Q: What is the target, and where on it does the binder sit?

Target: MSKSVVKSEIELFAINKAKKLREEANLSQSELAFKLGVSNGFIGQVESIKFPSKYNLDHIDKLALIFNCSPKEFLPELPINKNSEEFLL

Starting nanobody: QVQLVESGGGLVQPGGSLRLSCAASGFTFSDYYMTWVRQAPGKGPEWIATILYDGDADYDDSTKGRFTISRDNAKNTLYLQMTSLKPEDTALYYCAKEDPDNEWGPRDEEKYRGPGTQVTVSS

Computed backbone of the complex, before any changes:
């Protein structure tokens, strides 16, 4: 079975927040990779839906330092799965 | 020993095309993502593209649509087809082996890369 999507909604939340901050800071993917201490292609892989790469908690902590924000900014305020049909019943 | 050797660079006029090759040995080529990176004098390294085991790939926005990464796992060879070349594409181009599980990574890319091939785009 071929898979093209390998990231969960919570993983994508963190990725999209970091991407927004990177773009607001006018940093290329390679420039952020250098600041984060990862390979030159890692940010591109993380930001791509084609790759399984994602940020771990140590990455999130460093991203918060780089962007001068709370690590909490990379997580939603509420659980992503709060809209299950079980809630509506 | 991991060895990567790039070739196919050279001098080309703006609007021209080049095809770079990267010959790999010393590891199971098909088990790894492969990456092209370039570095111009006075600039940091710039990611171009990464290709998965099956040939699926993604690209930095600056070269998307002009450059194509591909691989031939039977020949242990990585390729970069470059078209519509511009003076700002002038750089040393090198390939690198990447572990897909490498969350802390510049060391693999720095350790397991080739010496590069020079591409110069000038009128």
């Amino acid at each position: 079975m071929s898979k093209s999507v390998v990231k969960s909604e919570i993983e994508l939340f963190a990725i999209n927040k970091a991407k927004k901050l990177r773009e607001e800071a006018n940093l290329s993917q390679s420039e952020l990779a250098f600041k984060l201490g990862v390979s030159n292609g890692f940010i591109g892989q993380v930001e791509s839906i084609k790759f399984p790469s994602k940020y771990n908690l140590d990455h999130i902590d460093k991203l918060a330092l780089i962007f001068n924000c709370s690590p909490k900014e990379f997580l939603p305020e509420l659980p992503i799965n709060k809209n299950s049909e079980e809630f509506l019943l | 020993q991991v060895q990567l050797v790039e070739s196919g660079g050279g001098l080309v006029q703006p609007g021209g095309s080049l095809r770079l090759s990267c010959a790999a040995s010393g590891f199971t080529f098909s088990d790894y993502y492969m990456t092209w990176v370039r570095q111009a004098p006075g600039k940091g390294p710039e990611w171009i593209a990464t290709i998965l085991y099956d040939g699926d790939a993604d690209y930095d926005d600056s070269t998307k649509g002009r450059f194509t990464i591909s691989r031939d796992n039977a020949k242990n060879t990585l390729y970069l087809q470059m078209t519509s070349l511009k003076p700002e594409d002038t750089a040393l181009y090198y390939c690198a082996k990447e572990d897909p599980d490498n969350e802390w990574g510049p060391r693999d890319e720095e350790k397991y890369r080739g010496p590069g091939t020079q591409v110069t785009v000038s009128s």

A: It is an XRE family transcriptional regulator from the Bacteroidota/Chlorobiota group. The modelled site mainly spans the helices and loops from its Gly37 to His59. Numbering is sequential along each chain, not by an antibody scheme. All structures and outcomes here are computed rather than measured.

Q: Suppose the first round changes the binder's tyrosine 33 to phenylalanine in CDR1 and leucine 52 to valine in CDR2. What happens to binding?

A: The starting design has no reliable pose to supply contacts, and predicted binding changes little. The variant also fails to settle, so the start remains the incumbent, the best design so far.

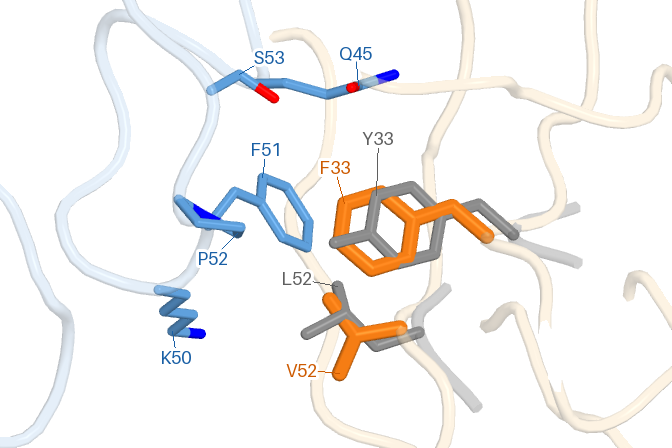
Tyrosine 33 to phenylalanine and leucine 52 to valine, with old side chains gray, new ones orange, and target residues, including Phe51, blue. Here and below, any dashes link polar atoms that lie close in one sampled model; the text follows the consensus of the predictions, so the two can differ.

Q: Would glutamate 103 to isoleucine with tryptophan 104 to aspartate, in CDR3, make a stronger or weaker candidate?

A: Neither; it seems equivalent in the prediction. There is still no dependable pose, and the incumbent stays.

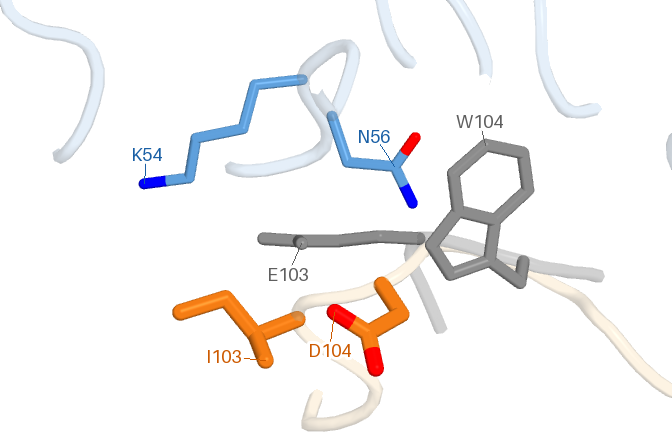
Glutamate 103 to isoleucine and tryptophan 104 to aspartate near target Lys54 and Asn56, with the old binder overlaid on the new pose.

Q: So if I change aspartate 58 to glutamate in CDR2, does binding go down?

A: No, predicted binding goes up. A credible pose appears, with Glu58 hydrogen bonding to target Ser48 and resting against Ser48 and Phe51. The extra methylene probably supplies the reach. This becomes the incumbent.

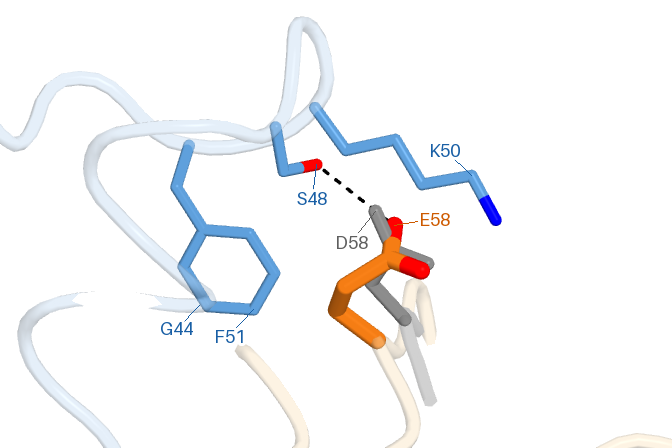
Aspartate 58 to glutamate near target Ser48, Lys50 and Phe51.

Q: Does alanine 57 to phenylalanine make a better or worse binder?

A: The backbone of this CDR2 alanine hydrogen bonds to target Lys50. The variant is predicted to be worse. That bond survives, so the contacts leave the decline unexplained.

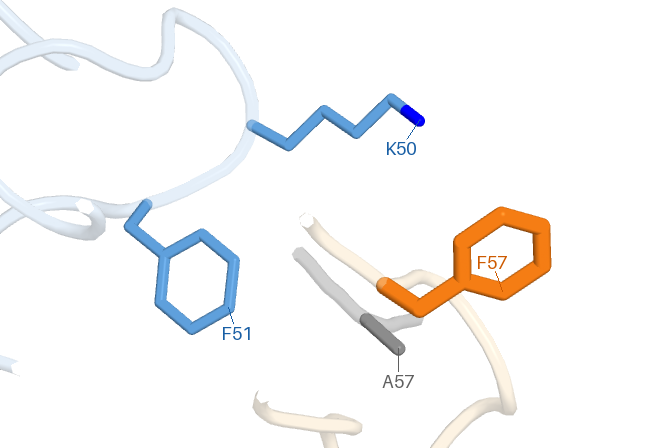
Alanine 57 to phenylalanine beside target Lys50 and Phe51.

Q: Suppose I combine glutamate 58 to glutamine with glutamate 103 to arginine. What happens?

A: Glu58 meets target Ser48 and Phe51, while Glu103's backbone bonds to target His59. Binding would probably weaken greatly, and the pose becomes uncertain. Losing two negative charges near the target's lysines may hurt, but the substitutions cannot be judged separately.

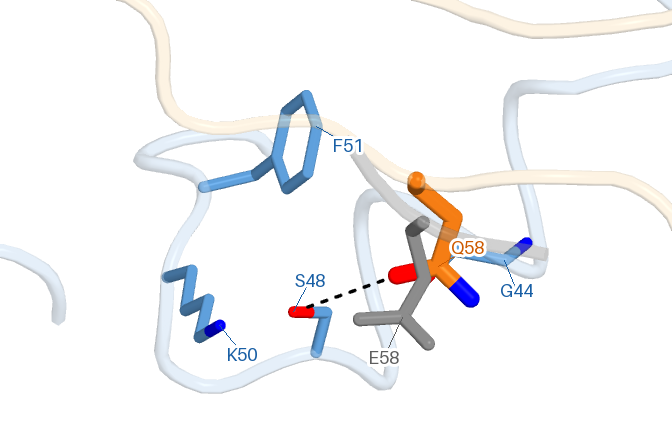
Glutamate 58 to glutamine near target Ser48, Lys50 and Phe51.

Q: Is the candidate stronger or weaker with arginine 107 to tyrosine and glutamate 109 to asparagine, in CDR3?

A: Arg107 grazes the target around Val38; Glu109 contacts target Ser39 and hydrogen bonds to Asn40. The two designs seem equivalent in the model. Tyr107 has no lasting contact and Asn109 only faint ones, though a new backbone bond from binder Gly105 to target Gly37 may compensate. Neither is kept.

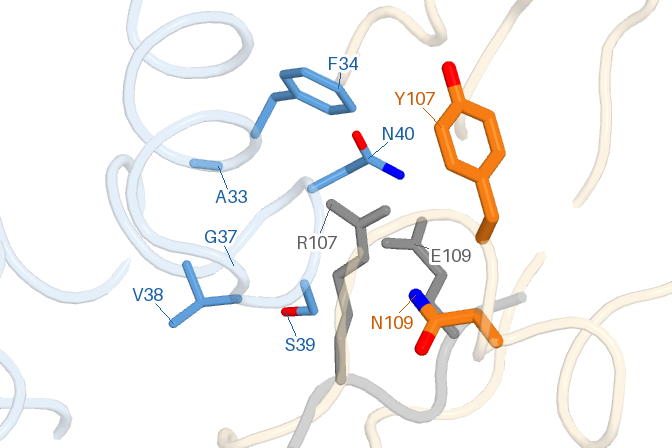
Arginine 107 to tyrosine and glutamate 109 to asparagine near target Val38, Ser39 and Asn40.

Q: If I introduce glutamate 103 to isoleucine and proline 106 to tyrosine, does binding drop?

A: Glu103 has its backbone bond to target His59; Pro106, also in CDR3, has no consistent partner. Predicted binding rises, and both substitutions enter the incumbent. Ile103 lies against target Pro52 and pairs backbones with Lys54, while Tyr106 skims target Ser39. Binder Thr50 gains a hydrogen bond to target Gln45, and binder Asp56 a salt bridge to target Lys50. Nonpolar packing on the proline plausibly helps, although this round isolates neither change.

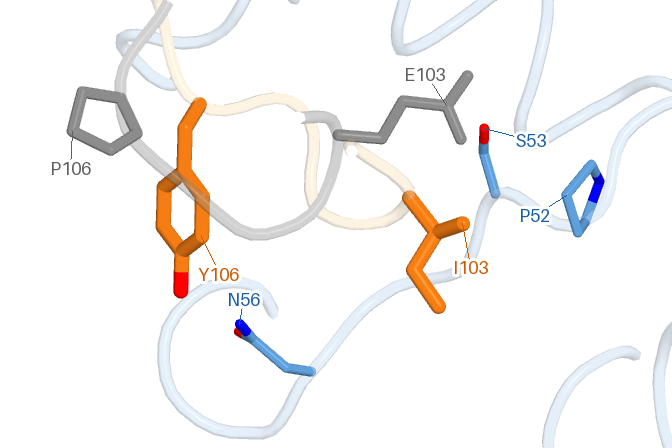
Glutamate 103 to isoleucine and proline 106 to tyrosine near target Pro52 and Asn56, with the old binder overlaid on the new pose.

Q: Is the binder better or worse with arginine 107 to tryptophan?

A: Arg107 now lies against target Gly37 and Val38, bonding to the latter's backbone. The prediction stays comparable. Trp107 only brushes target Ser39, but binder Tyr106 gains contacts with target Val38 and His59, perhaps offsetting the loss. Arginine stays.

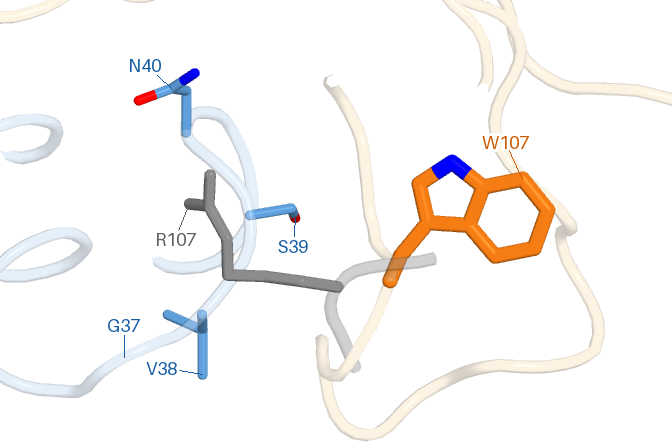
Arginine 107 to tryptophan beside target Gly37, Val38 and Ser39.

Q: Suppose I revert glutamate 58 to aspartate. What follows?

A: Glu58 now forms a salt bridge with target Lys50, besides meeting Ser48 and Phe51. Binding would likely weaken sharply. Asp58 keeps only target Ser48, suggesting that the same charge on a shorter side chain cannot reach all three partners.

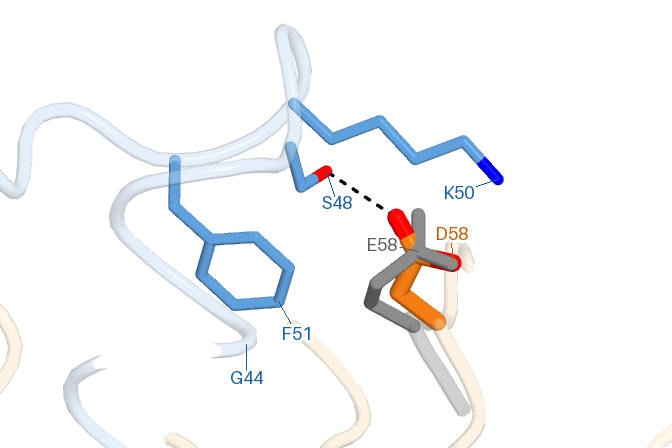
Glutamate 58 to aspartate near target Ser48, Lys50 and Phe51.

Q: Would threonine 50 to asparagine, in CDR2, be stronger or weaker?

A: Thr50 hydrogen bonds to target Gln45 and touches Phe51. The variant is predicted to be much weaker. Asn50 retains both partners, so contacts alone do not explain it; threonine's compact, branched shape may fit better.

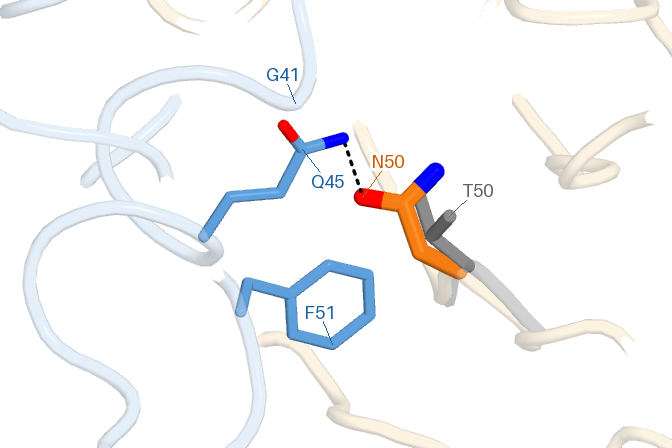
Threonine 50 to asparagine near target Gln45 and Phe51.

Q: If I make tyrosine 33 to leucine and threonine 50 to tryptophan together, does binding go down?

A: Both old residues lean on target Phe51, and Thr50 bonds to target Gln45. Predicted binding drops steeply, leaving no trustworthy pose. Tryptophan may crowd the site, or the tyrosine ring may be missed.

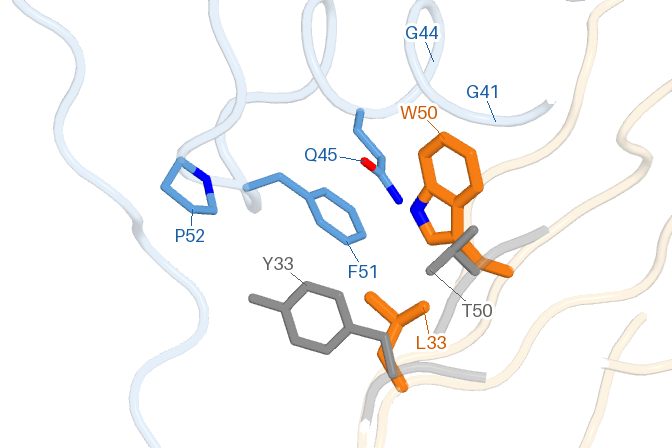
Tyrosine 33 to leucine and threonine 50 to tryptophan near target Gln45 and Phe51.

Q: Do tyrosine 53 to threonine and tryptophan 104 to tyrosine give a better or worse binder?

A: Tyr53, in CDR2, has no stable contact; Trp104 covers target Lys54, Tyr55, Asn56 and His59. The prediction is a better binder, and the new incumbent. Thr53 stays free, while Tyr104 keeps those partners except Tyr55, and retains a backbone bond to target His59. The smaller ring may sit more comfortably, but either substitution could be responsible.

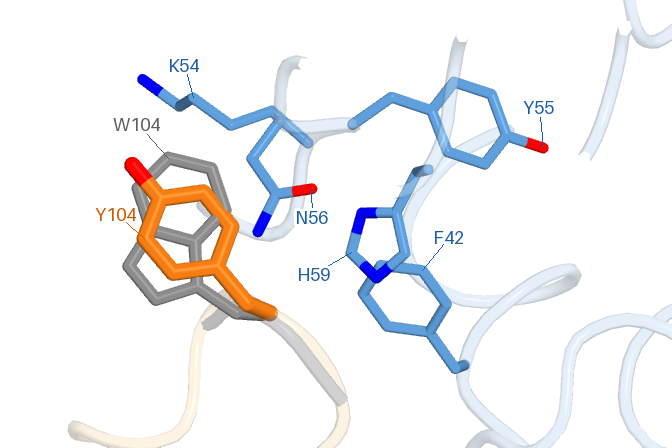
Tryptophan 104 to tyrosine near target Lys54, Asn56 and His59.

Q: Suppose I pair glutamate 58 to tyrosine with isoleucine 103 to methionine. What happens?

A: Glu58 holds target Ser48, Lys50 and Phe51; Ile103 meets target Pro52 and Lys54. Binding would probably weaken severely. No clear pose remains, possibly because the salt bridge is gone, though methionine may contribute.

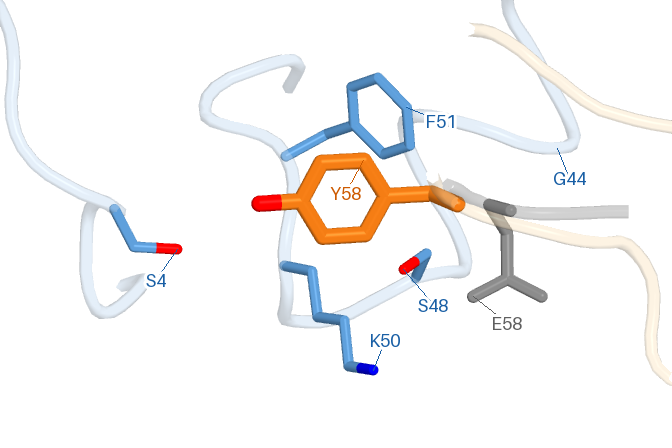
Glutamate 58 to tyrosine near target Ser48, Lys50 and Phe51.

Q: Would isoleucine 103 to leucine alone be stronger or weaker?

A: Ile103 touches target Pro52 and bonds to the Lys54 backbone. Leucine seems weaker in the model. Both contacts persist, so any preference for isoleucine's branching is an inference.

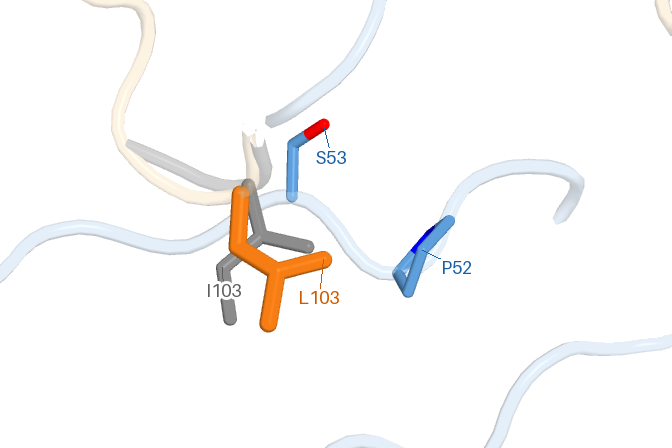
Isoleucine 103 to leucine beside target Pro52 and Ser53.

Q: And with isoleucine 103 to alanine, starting from those same contacts, does binding fall?

A: Yes, it is predicted to fall a long way. Ala103 keeps the backbone bond but loses target Pro52, suggesting that the side chain's packing matters.

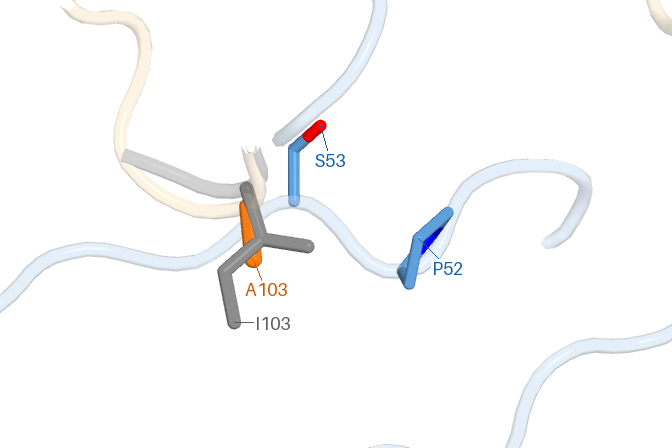
Isoleucine 103 to alanine beside target Pro52 and Ser53.

Q: Does tyrosine 104 to aspartate leave the binder better or worse?

A: Tyr104 rests on target Lys54, Asn56 and His59. A worse binder is expected. Asp104 keeps only the backbone bond to target His59, and binder Ile103 slips off target Pro52. The ring probably helps seat the loop.

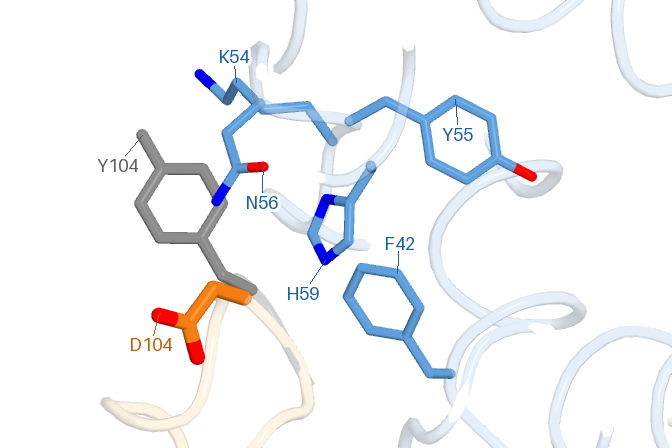
Tyrosine 104 to aspartate near target Lys54, Asn56 and His59.

Q: Suppose I introduce leucine 52 to isoleucine and tyrosine 106 to tryptophan. How does binding respond?

A: Leu52 contacts target Phe51; Tyr106 grazes target Ser39 and Asn56. Binding would likely weaken greatly. Yet Ile52 keeps its partner, and Trp106 spreads over target Val38, Asp58, His59 and Lys62. The contacts explain neither the decline nor which substitution causes it.

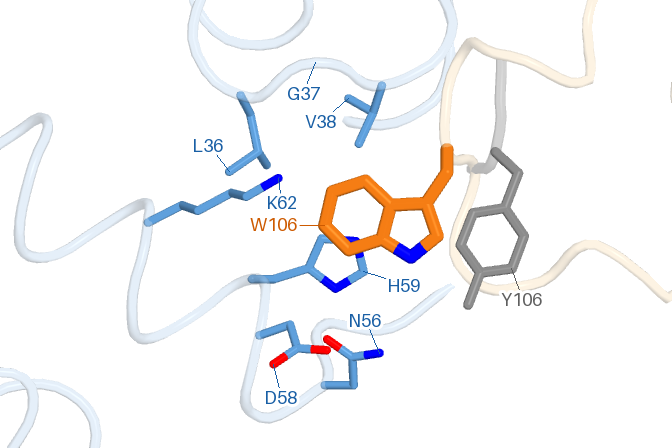
Tyrosine 106 to tryptophan near target Val38, Asp58, His59 and Lys62.

Q: Is glutamate 58 to aspartate with isoleucine 103 to threonine a stronger or weaker candidate?

A: Glu58 spans target Ser48, Lys50 and Phe51, and Ile103 meets target Pro52 and Lys54. The pair is predicted to be far weaker. Thr103 preserves its contacts, whereas Asp58 again loses the salt bridge and target Phe51, which may be enough to account for it.

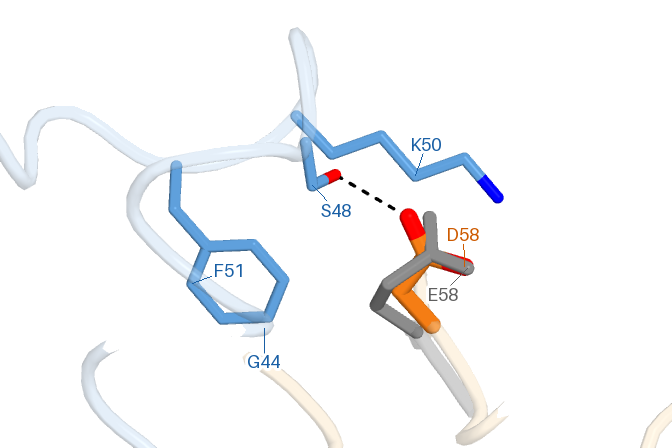
Glutamate 58 to aspartate beside target Ser48, Lys50 and Phe51.

Q: If I change arginine 107 to proline, does binding go down?

A: Arg107 lies along target Gly37 and Val38. Predicted binding holds steady. Pro107 only skims that loop, suggesting that arginine's contacts contribute little. The incumbent stays.

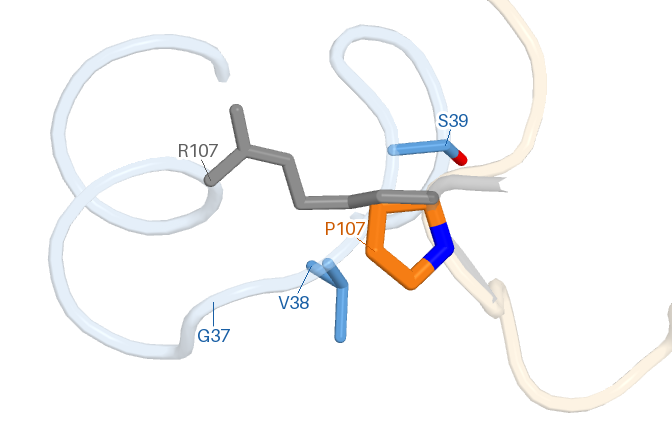
Arginine 107 to proline near target Gly37, Val38 and Ser39.

Q: Which design is best overall?

A: The one carrying Thr53, Glu58, Ile103, Tyr104 and Tyr106. It has a confidently modelled interface and is predicted to be far better than the start.

Its sequence: QVQLVESGGGLVQPGGSLRLSCAASGFTFSDYYMTWVRQAPGKGPEWIATILTDGDAEYDDSTKGRFTISRDNAKNTLYLQMTSLKPEDTALYYCAKEDPDNIYGYRDEEKYRGPGTQVTVSS

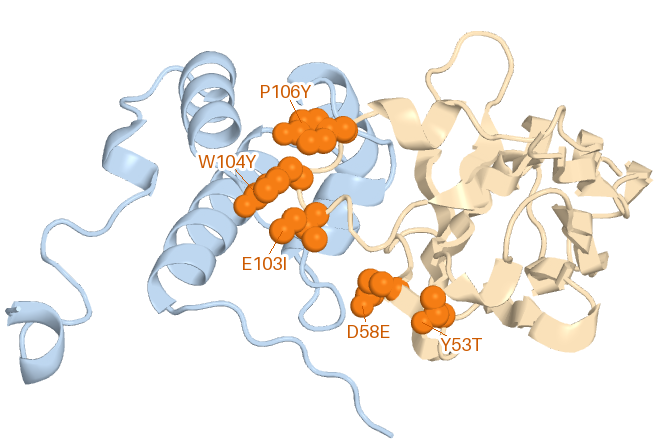
The final complex, with the target pale blue, the binder pale orange, and side chains that differ from the start as orange spheres.

Q: What does this target want from a binder?

A: The predictions favor glutamate at binder position 58, long enough to join target Ser48, Lys50 and Phe51. They favor compact Thr50 against target Gln45, and keeping Tyr33 and Leu52 around target Phe51. In CDR3 they favor isoleucine at 103 on target Pro52, and an aromatic ring at 104 across target Lys54, Asn56 and His59. The binder's framework Trp47 and CDR3 Glu110 also meet target Asn40, though their preferences are untested, while position 107 tolerates varied side chains.

The predictions disfavor shortening binder residue 58, phenylalanine at 57, asparagine at 50, leucine or alanine at 103, and aspartate at 104. Larger rings at 50, 58 and 106 also fare poorly, although they appear only alongside other substitutions.